Designing an antibody Fv against a DUF7673 domain-containing protein

The target was a DUF7673 domain-containing protein from Pseudomonadota.

Target sequence (residues written without a prefix): METTQLEALKRLWVIAQGTSGQCRRVAGFLLCLYNGQRFPFDMTEFRGLDSDIFKDCLQVLILDYNPKKEIHELLNLSSNDFEKLAIDWQIEAKNN

Starting Fv (heavy chain H: and light chain L:, each numbered sequentially): VH: EVQLVESGGGLIQPGGSLRLSCAASGLTLSDYFMHWVRQAPGKGLEWVSVLSPDGKTSYADSVKGRFTISRNNSKNTLYLQMNSLRAEDTAIYYCARRYGQILDSWGQGTLVTVSS VL: DIQMTQSPSSVSASVGDRVTITCRASQGLGINLAWYQQKPGKAPQLLIYAASLLYSGVPPRFSGSGSGTDFTLTITSLQPEDFASYYCQQQYSLYPLTFGGGTKVEIK

Predicted starting complex, target first:
């Protein structure tokens, strides 16, 4: 039986593969959790999400608060899959 | 409501040609990846072809060079031109829409029978 | 191309039985796996996406599990309308789409 937080993460991953403006916001959120130094996230982006998607983001924050695994590992994916996500959305990594 | 309706199937001799149509309502075809998937009698599902929103195409190896996917945006209709048909092309042909990562809408299918 | 190996090819079962169908991918998919139901003479219909998420209107007796290369569809109490064929499909690559060979669930 999967947890509520893991199901929320899976839903957000599917949304991030979409094509709408909400999908881009979700992709940005996931990329930040993956590597926040390279992919900072403007939290006011949450204002552009439908409430059920925003609630899923809150569940994923709960999941990631004390992480046992990286979020890409929880999806049984690699860092390359998240790097591709950034490329697909043209979300450029921050260079310090 | 999304509806996809295939037509153009029938009986044809090996080496012949057919063009299948998939008329769409409730969606604009050019916004989505559109697929043809076929199913031989008593067998499983086999992917045939895709047309992307930006017009790019791809084909299963078994049909490359013989089949061509296209659309007419003003008619909101997807096509599959099938040339040099073989007995192994006998199948029900479905069109399907990709929404996100899933094939959420399928037509009822149209039967193509290739027989001497 | 990603190969999908589905087993068993058929199952004979009675109403109320638990049915388990498996699907193995030739490479890791993460959670990117769908299950479809196809009733005789009808087009496939989506049941499960993202390995475990029920599509809208799908009864809770259906469940999906697994990630990576090994995936399972379970029907916990088979109903008369569940006698159908079931297919897994990888959602990792946009194309080619690849499907498992199918599992026919038949009345015993």
């Amino acid at each position: 039986m999967e947890t509520t937080q893991l199901e929320a993460l899976k839903r957000l991953w599917v949304i991030a593969q979409g094509t709408s403006g909400q999908c881009r916001r979700v992709a940005g959120f996931l990329l930040c959790l993956y590597n926040g130094q390279r992919f900072p996230f403007d939290m006011t982006e949450f204002r552009g999400l439908d409430s059920d998607i925003f609630k899923d983001c809150l569940q994923v924050l709960i999941l990631d608060y004390n992480p046992k695994k990286e979020i890409h590992e929880l999806l049984n994916l690699s860092s390359n899959d998240f790097e591709k996500l950034a490329i697909d959305w043209q979300i450029e990594a921050k260079n310090n | 409501e999304v509806q996809l309706v295939e037509s153009g199937g029938g009986l044809i001799q090996p080496g012949g040609s057919l063009r299948l149509s998939c008329a769409a309502s409730g969606l604009t075809l050019s916004d989505y990846f559109m697929h043809w998937v076929r199913q031989a009698p008593g067998k499983g599902l086999e992917w045939v072809s895709v047309l992307s929103p930006d017009g790019k195409t791809s084909y299963a190896d078994s049909v490359k060079g013989r089949f061509t996917i296209s659309r007419n945006n003003s008619k909101n209709t997807l096509y599959l031109q099938m040339n040099s048909l073989r007995a192994e092309d006998t199948a029900i042909y479905y069109c399907a829409r990709r929404y996100g990562q899933i094939l959420d809408s399928w037509g009822q299918g149209t039967l193509v029978t290739v027989s001497s | 191309d990603i190969q999908m190996t589905q087993s068993p090819s058929s199952v004979s079962a009675s109403v109320g039985d638990r049915v388990t169908i498996t699907c193995r991918a030739s490479q890791g998919l993460g959670i990117n796996l769908a299950w479809y139901q196809q009733k005789p003479g009808k087009a496939p219909q989506l049941l499960i996406y993202a390995a475990s998420l029920l599509y809208s209107g799908v009864p809770p007796r259906f469940s999906g599990s697994g990630s990576g290369t090994d995936f399972t569809l379970t029907i916990t109490s088979l109903q008369p309308e569940d006698f159908a064929s079931y297919y897994c499909q990888q959602q990792y690559s946009l194309y080619p789409l690849t499907f498992g060979g199918g599992t026919k669930v038949e009345i015993k």

Every structure and binding effect described here was computed, and none was measured.

Mutant 1. The starting Fv, the first reference, received three substitutions: L to Y at position L:29, S to T at L:52 and L to E at L:53. L:L29 had grazed L77, L:S52 had hydrogen-bonded to E2 and K10, and L:L53 had packed against E7, K10 and R11. Predicted binding was much weaker. No reliable pose emerged, so the cause was uncertain, although a glutamate might have sat poorly beside the acidic E7.

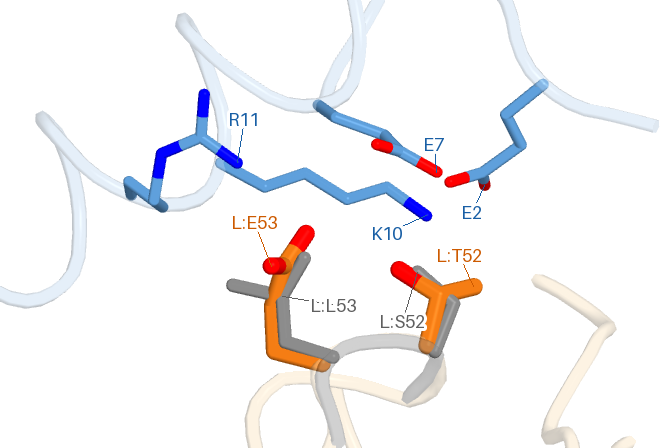
L to E at L:53 and S to T at L:52 near E2, E7, K10 and R11, with old side chains gray, new ones orange and target residues blue. Dashes in these pictures mark polar contacts in a single prediction; a bond that most other predictions lack is treated as absent in the text.

Mutant 2. The substitutions were G to D at position L:30, Y to T at L:49 and S to V at L:52. L:G30 had lightly touched L75, N76 and L77, L:Y49 had rested on V14, and L:S52 had bonded to E2 and K10. This mutant was predicted to bind far worse, and its placement on the target was uncertain. Valine cannot make serine's side-chain hydrogen bonds and threonine covers less surface than tyrosine, but no single substitution could be blamed.

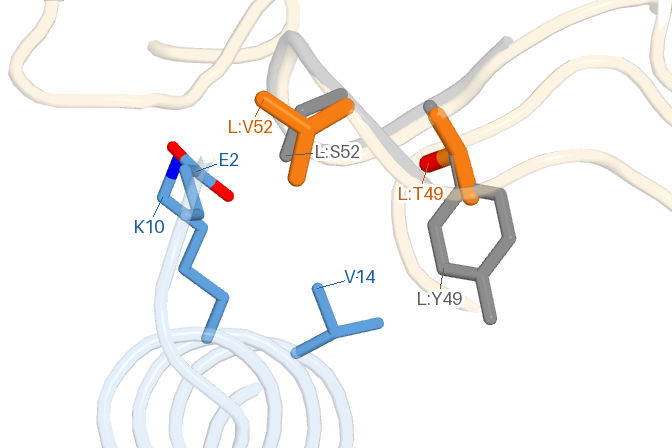
S to V at L:52 and Y to T at L:49, overlaid on the reference pose with E2, K10 and V14.

Mutant 3. In CDR-H3, Q became N at position H:101, where the glutamine had packed against Q17. Predicted affinity rose sharply, and this mutant became the reference. The asparagine still packed against Q17, and the gains appeared elsewhere: H:D31 made a backbone hydrogen bond to T19, and H:P53 packed against that same residue. Shortening the side chain by one methylene probably let the heavy chain settle closer to this target loop.

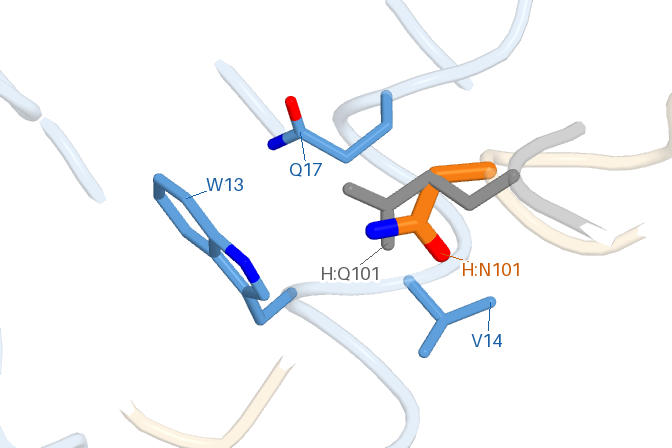
Q to N at H:101, with W13, V14 and Q17.

Mutant 4. Next came G to R at position H:100, whose glycine had only brushed V14, Q17 and G18. Predicted affinity fell steeply. The arginine packed against I15 and I53 and formed salt bridges with D50 and D52, while H:N101 gained contacts with V14 and G18. However, H:D31 and H:P53 lost their hold on T19, and H:R98 lost its hydrogen bond to the Q17 backbone. Accommodating the long, charged side chain seemed to cost more than the salt bridges returned.

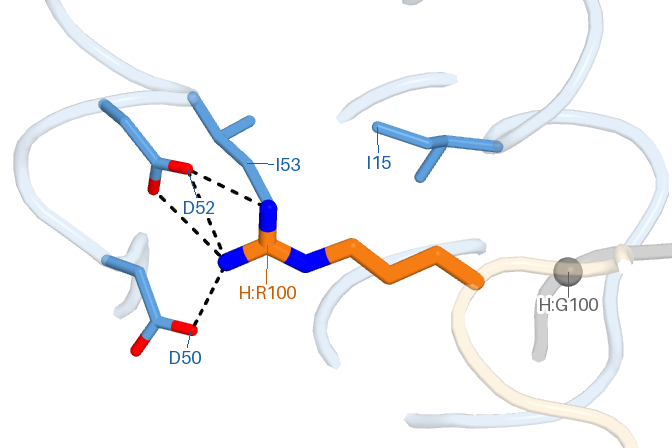
G to R at H:100, with I15, D50, D52 and I53.

Mutant 5. CDR-L3 received Q to T at position L:91 and L to K at L:94. Neither original residue had touched the target consistently. The pair was predicted to bind better and was carried forward in the new reference. L:T91 made no steady contact either, and L:K94 lay near the like-charged K84, normally an unfavorable arrangement. The contacts did not explain the gain.

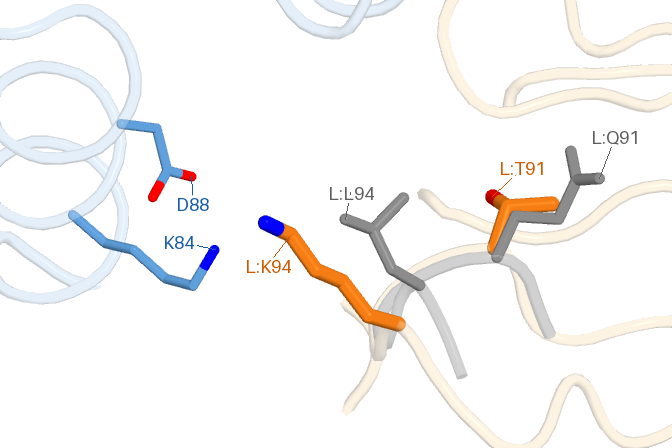
L to K at L:94 and Q to T at L:91, with K84 and D88.

Mutant 6. This mutant combined L to M at position L:29, L to R at L:53 and Y to G at L:92. L:L29 had grazed L77, L:L53 had lain against E7, K10 and R11, and L:Y92 had packed on L77 and D81 while hydrogen-bonding to D81. Predicted binding was far weaker. The Fv adopted a different pose, in which L:R53 hydrogen-bonded to T4 and the E2 backbone and packed on T3, while L:M29 and L:G92 had no lasting contacts. Giving up both the leucine and the tyrosine plausibly undermined the original pose.

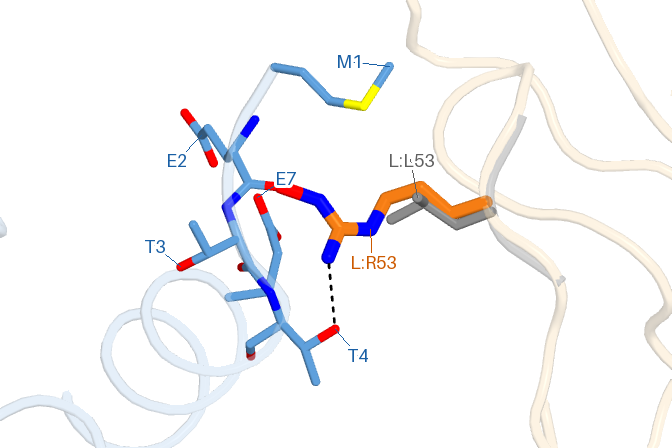
L to R at L:53, with M1, E2, T3, T4 and E7.

Mutant 7. S to D at position L:52 was paired with P to A at L:96. The serine had hydrogen-bonded to E2 and K10, whereas the proline had no regular target partner. Predicted affinity was essentially unchanged, and the reference was kept. L:D52 formed a salt bridge with K10 but no bond to E2, L:A96 made no steady contact, and L:K94 gained a salt bridge with D88. The new ion pairs may only have offset the lost hydrogen bonding, since exposed salt bridges often add little.

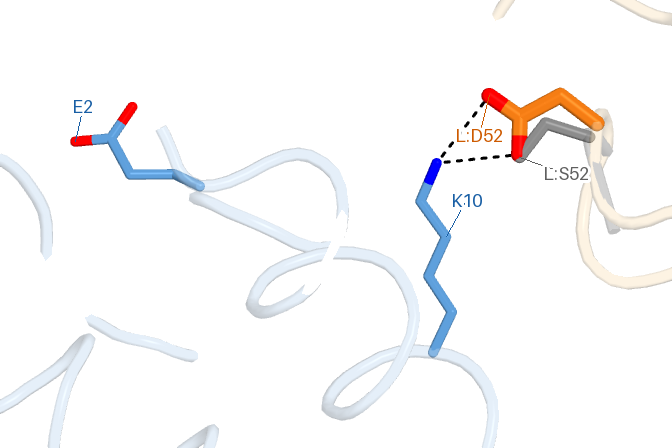
S to D at L:52, with E2 and K10.

Mutant 8. In CDR-H2, P was changed to N at position H:53, where the proline had packed against T19. The mutant was predicted to bind about as well as the reference and was not adopted. Asparagine packed against T19 too, which suggested that this contact did not require the proline ring.

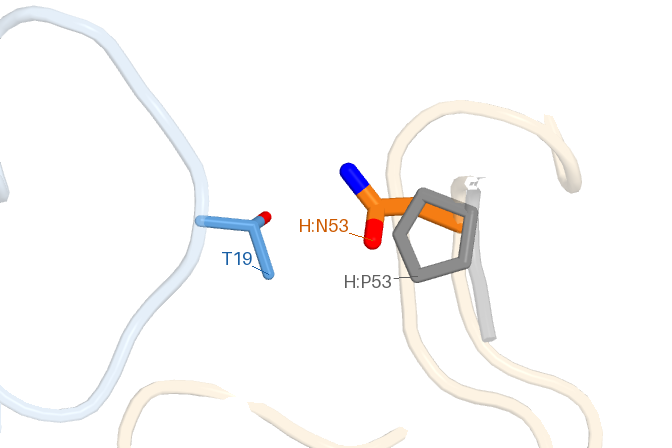
P to N at H:53, with T19.

Mutant 9. The single substitution was K to P at position L:94, whose lysine had sat near K84. Predicted binding stayed about the same, so the lysine remained. Proline removed the like-charge pairing but made no steady contact of its own. The gain in mutant 5 therefore seemed not to depend on lysine specifically.

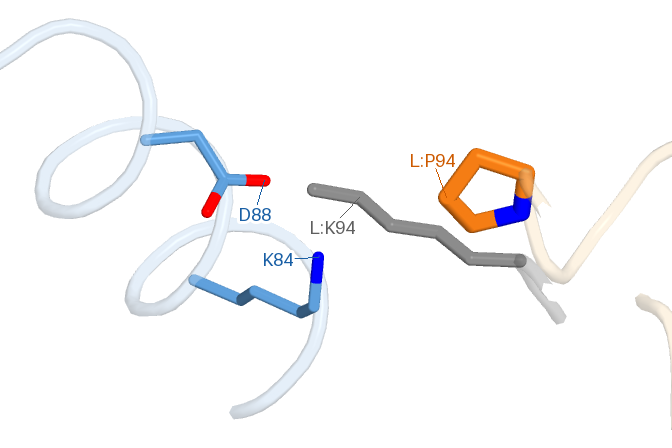
K to P at L:94, with K84 and D88.

Mutant 10. Here the substitutions were R to L at position H:98, G to P at L:30 and L to S at L:53. H:R98 had hydrogen-bonded to the Q17 backbone, L:G30 had skimmed L75 through L77, and L:L53 had packed against E7, K10 and R11. Predicted affinity was much lower, and no dependable pose was found. Losing a hydrogen-bond donor, stiffening CDR-L1 and shrinking a packing residue could each have contributed.

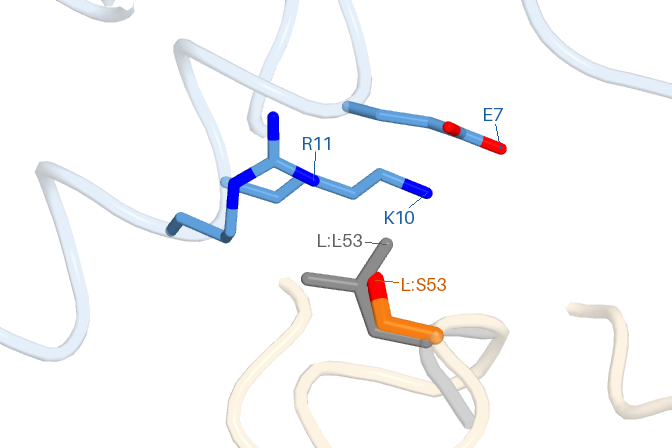
L to S at L:53, overlaid on the reference pose with E7, K10 and R11.

Mutant 11. This mutant carried P to N at position H:53, G to Y at H:100 and P to A at L:96. H:P53 had packed on T19, H:G100 had brushed V14, Q17 and G18, and L:P96 had lacked a steady partner. Predicted binding was stronger, and all three substitutions entered the reference. H:Y100 packed against V14, I15 and C23, H:N53 kept the T19 contact, and L:A96 still had no partner. The bond from H:R98 to Q17, the packing of L:A50 on K10 and the closeness of L:K94 to K84 all disappeared. An aromatic ring covering a hydrophobic patch was the likeliest source of the gain, given the neutral results of mutants 7 and 8, but the tyrosine was not introduced alone.

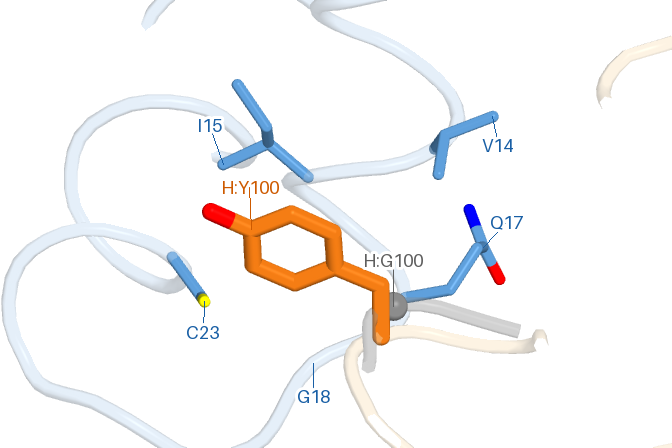
G to Y at H:100, with V14, I15, Q17, G18 and C23.

Mutant 12. In CDR-L1, G became L at position L:30, where the glycine had made only light contact with L75, N76 and L77. The mutant was predicted to bind much worse and could not be placed with confidence. This lone substitution implicated L:30, which had also changed in mutants 2 and 10. The site may have lacked room for a side chain, or the loop may have needed a backbone conformation that favors glycine.

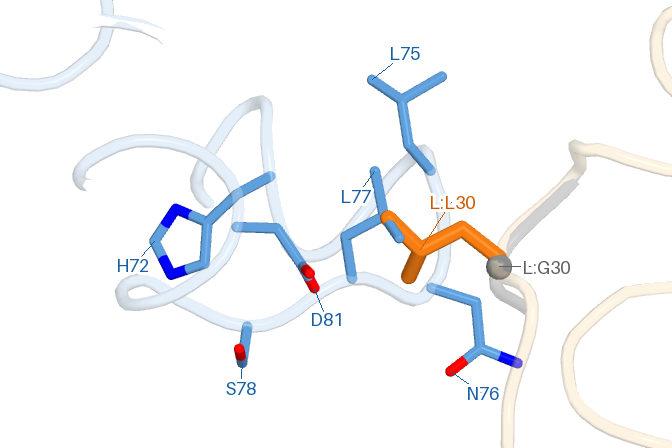
G to L at L:30, overlaid on the reference pose with H72, L75, N76, L77, S78 and D81.

Mutant 13. Y was replaced by P at position L:92. The tyrosine had packed against L77 and D81 and hydrogen-bonded to D81. A large fall in predicted affinity followed. Proline made no steady contact, and backbone hydrogen bonds were lost between L:I31 and L75 and between H:D31 and T19. Losing the ring and hydroxyl, perhaps together with a distortion of CDR-L3, apparently loosened the grip of both chains.

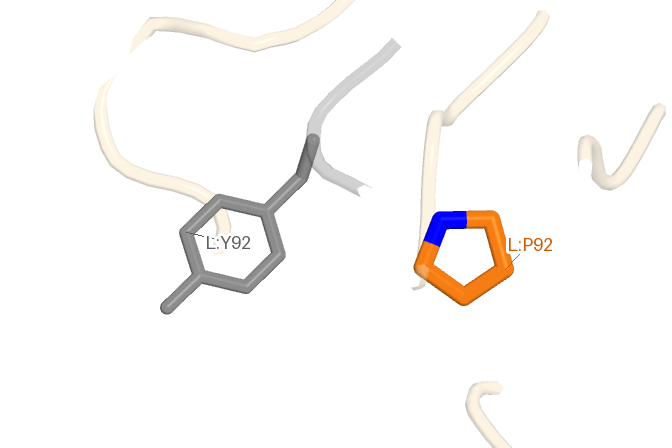
Y to P at L:92, with no target residue near enough to be drawn.

Mutant 14. The substitution was Y to R at position H:100, where the ring had covered V14, I15 and C23. Predicted affinity was far lower. Arginine still packed against V14 and I15 but lost C23 and formed no salt bridge. Together with mutant 4, this suggested that length alone was not enough, and that the patch suited an uncharged ring better than a flexible cation.

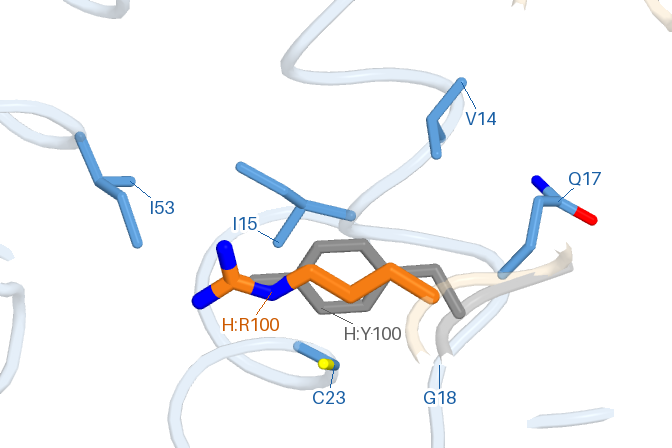
Y to R at H:100, with V14, I15, Q17, G18, C23 and I53.

Mutant 15. L to M at position L:29 accompanied G to I at L:30. The leucine had grazed L77, and the glycine had skimmed L75 through L77. Predicted binding weakened greatly, with no trustworthy pose. The result agreed with a need for glycine at L:30, although a contribution from the methionine could not be excluded.

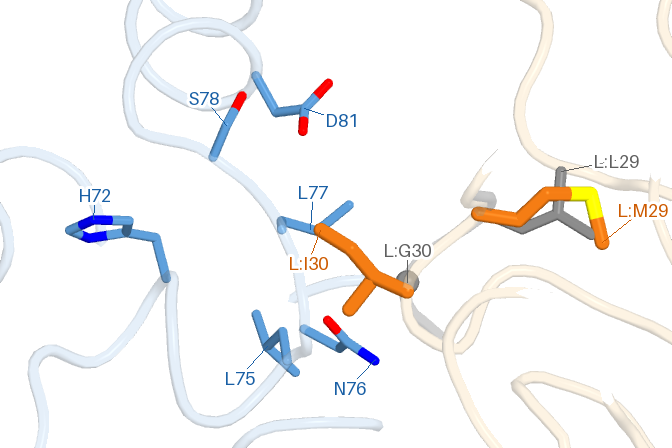
G to I at L:30 and L to M at L:29, overlaid on the reference pose with H72, L75, N76, L77, S78 and D81.

Mutant 16. N to Q at position H:101 was combined with Y to R at L:92. H:N101 had packed against Q17, and L:Y92 had engaged L77 and D81. This combination was predicted to bind far worse. H:Q101 still touched Q17, while L:R92 formed a salt bridge with D81 but gave up the tyrosine's packing. Both substitutions probably hurt, since one reversed mutant 3 and the other removed the ring lost in mutant 13, but their effects were not separated.

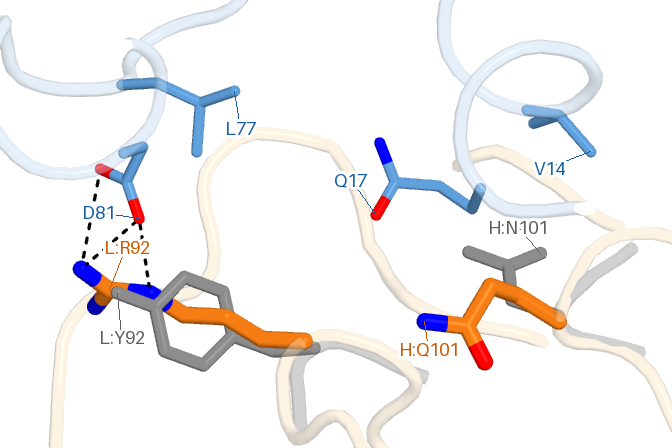
Y to R at L:92 and N to Q at H:101, with V14, Q17, L77 and D81.

The best design overall was mutant 11, which was predicted to bind far better than the starting Fv and had a confidently modelled interface. It had accumulated H:N53, H:Y100, H:N101, L:T91, L:K94 and L:A96.

Final Fv: VH: EVQLVESGGGLIQPGGSLRLSCAASGLTLSDYFMHWVRQAPGKGLEWVSVLSNDGKTSYADSVKGRFTISRNNSKNTLYLQMNSLRAEDTAIYYCARRYYNILDSWGQGTLVTVSS VL: DIQMTQSPSSVSASVGDRVTITCRASQGLGINLAWYQQKPGKAPQLLIYAASLLYSGVPPRFSGSGSGTDFTLTITSLQPEDFASYYCQQTYSKYALTFGGGTKVEIK

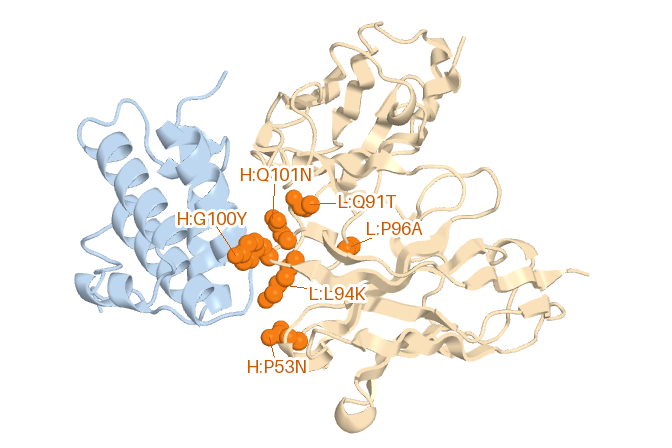
The whole final complex, with the target pale blue, the Fv pale orange and side chains that differ from the start as orange spheres.

On the heavy chain, the predictions favored an uncharged aromatic at H:100 over V14, I15 and C23, and the short amide of asparagine at H:101 against Q17. T19 was held by a backbone hydrogen bond with H:D31 and by packing from H:F33 and H:53, where proline and asparagine served about equally.

On the light chain, they favored glycine at L:30 and tyrosine at L:92 against L77 and D81. Less directly, they supported leucine at L:53 against E7, K10 and R11, and a small hydrogen-bonding residue at L:52 near K10. The final model also had L:I31 against K10 and L75, L:N32 bonded to W13, L:Y49 on V14 and L:S67 bonded to N76, though none of these was varied alone. L:K94 paired with D88, but lysine there had appeared dispensable.

The predictions argued against larger residues at L:30, arginine at H:100 and loss of the L:92 tyrosine. For this target, a new salt bridge never came with stronger predicted binding when it took the place of existing packing or hydrogen bonds.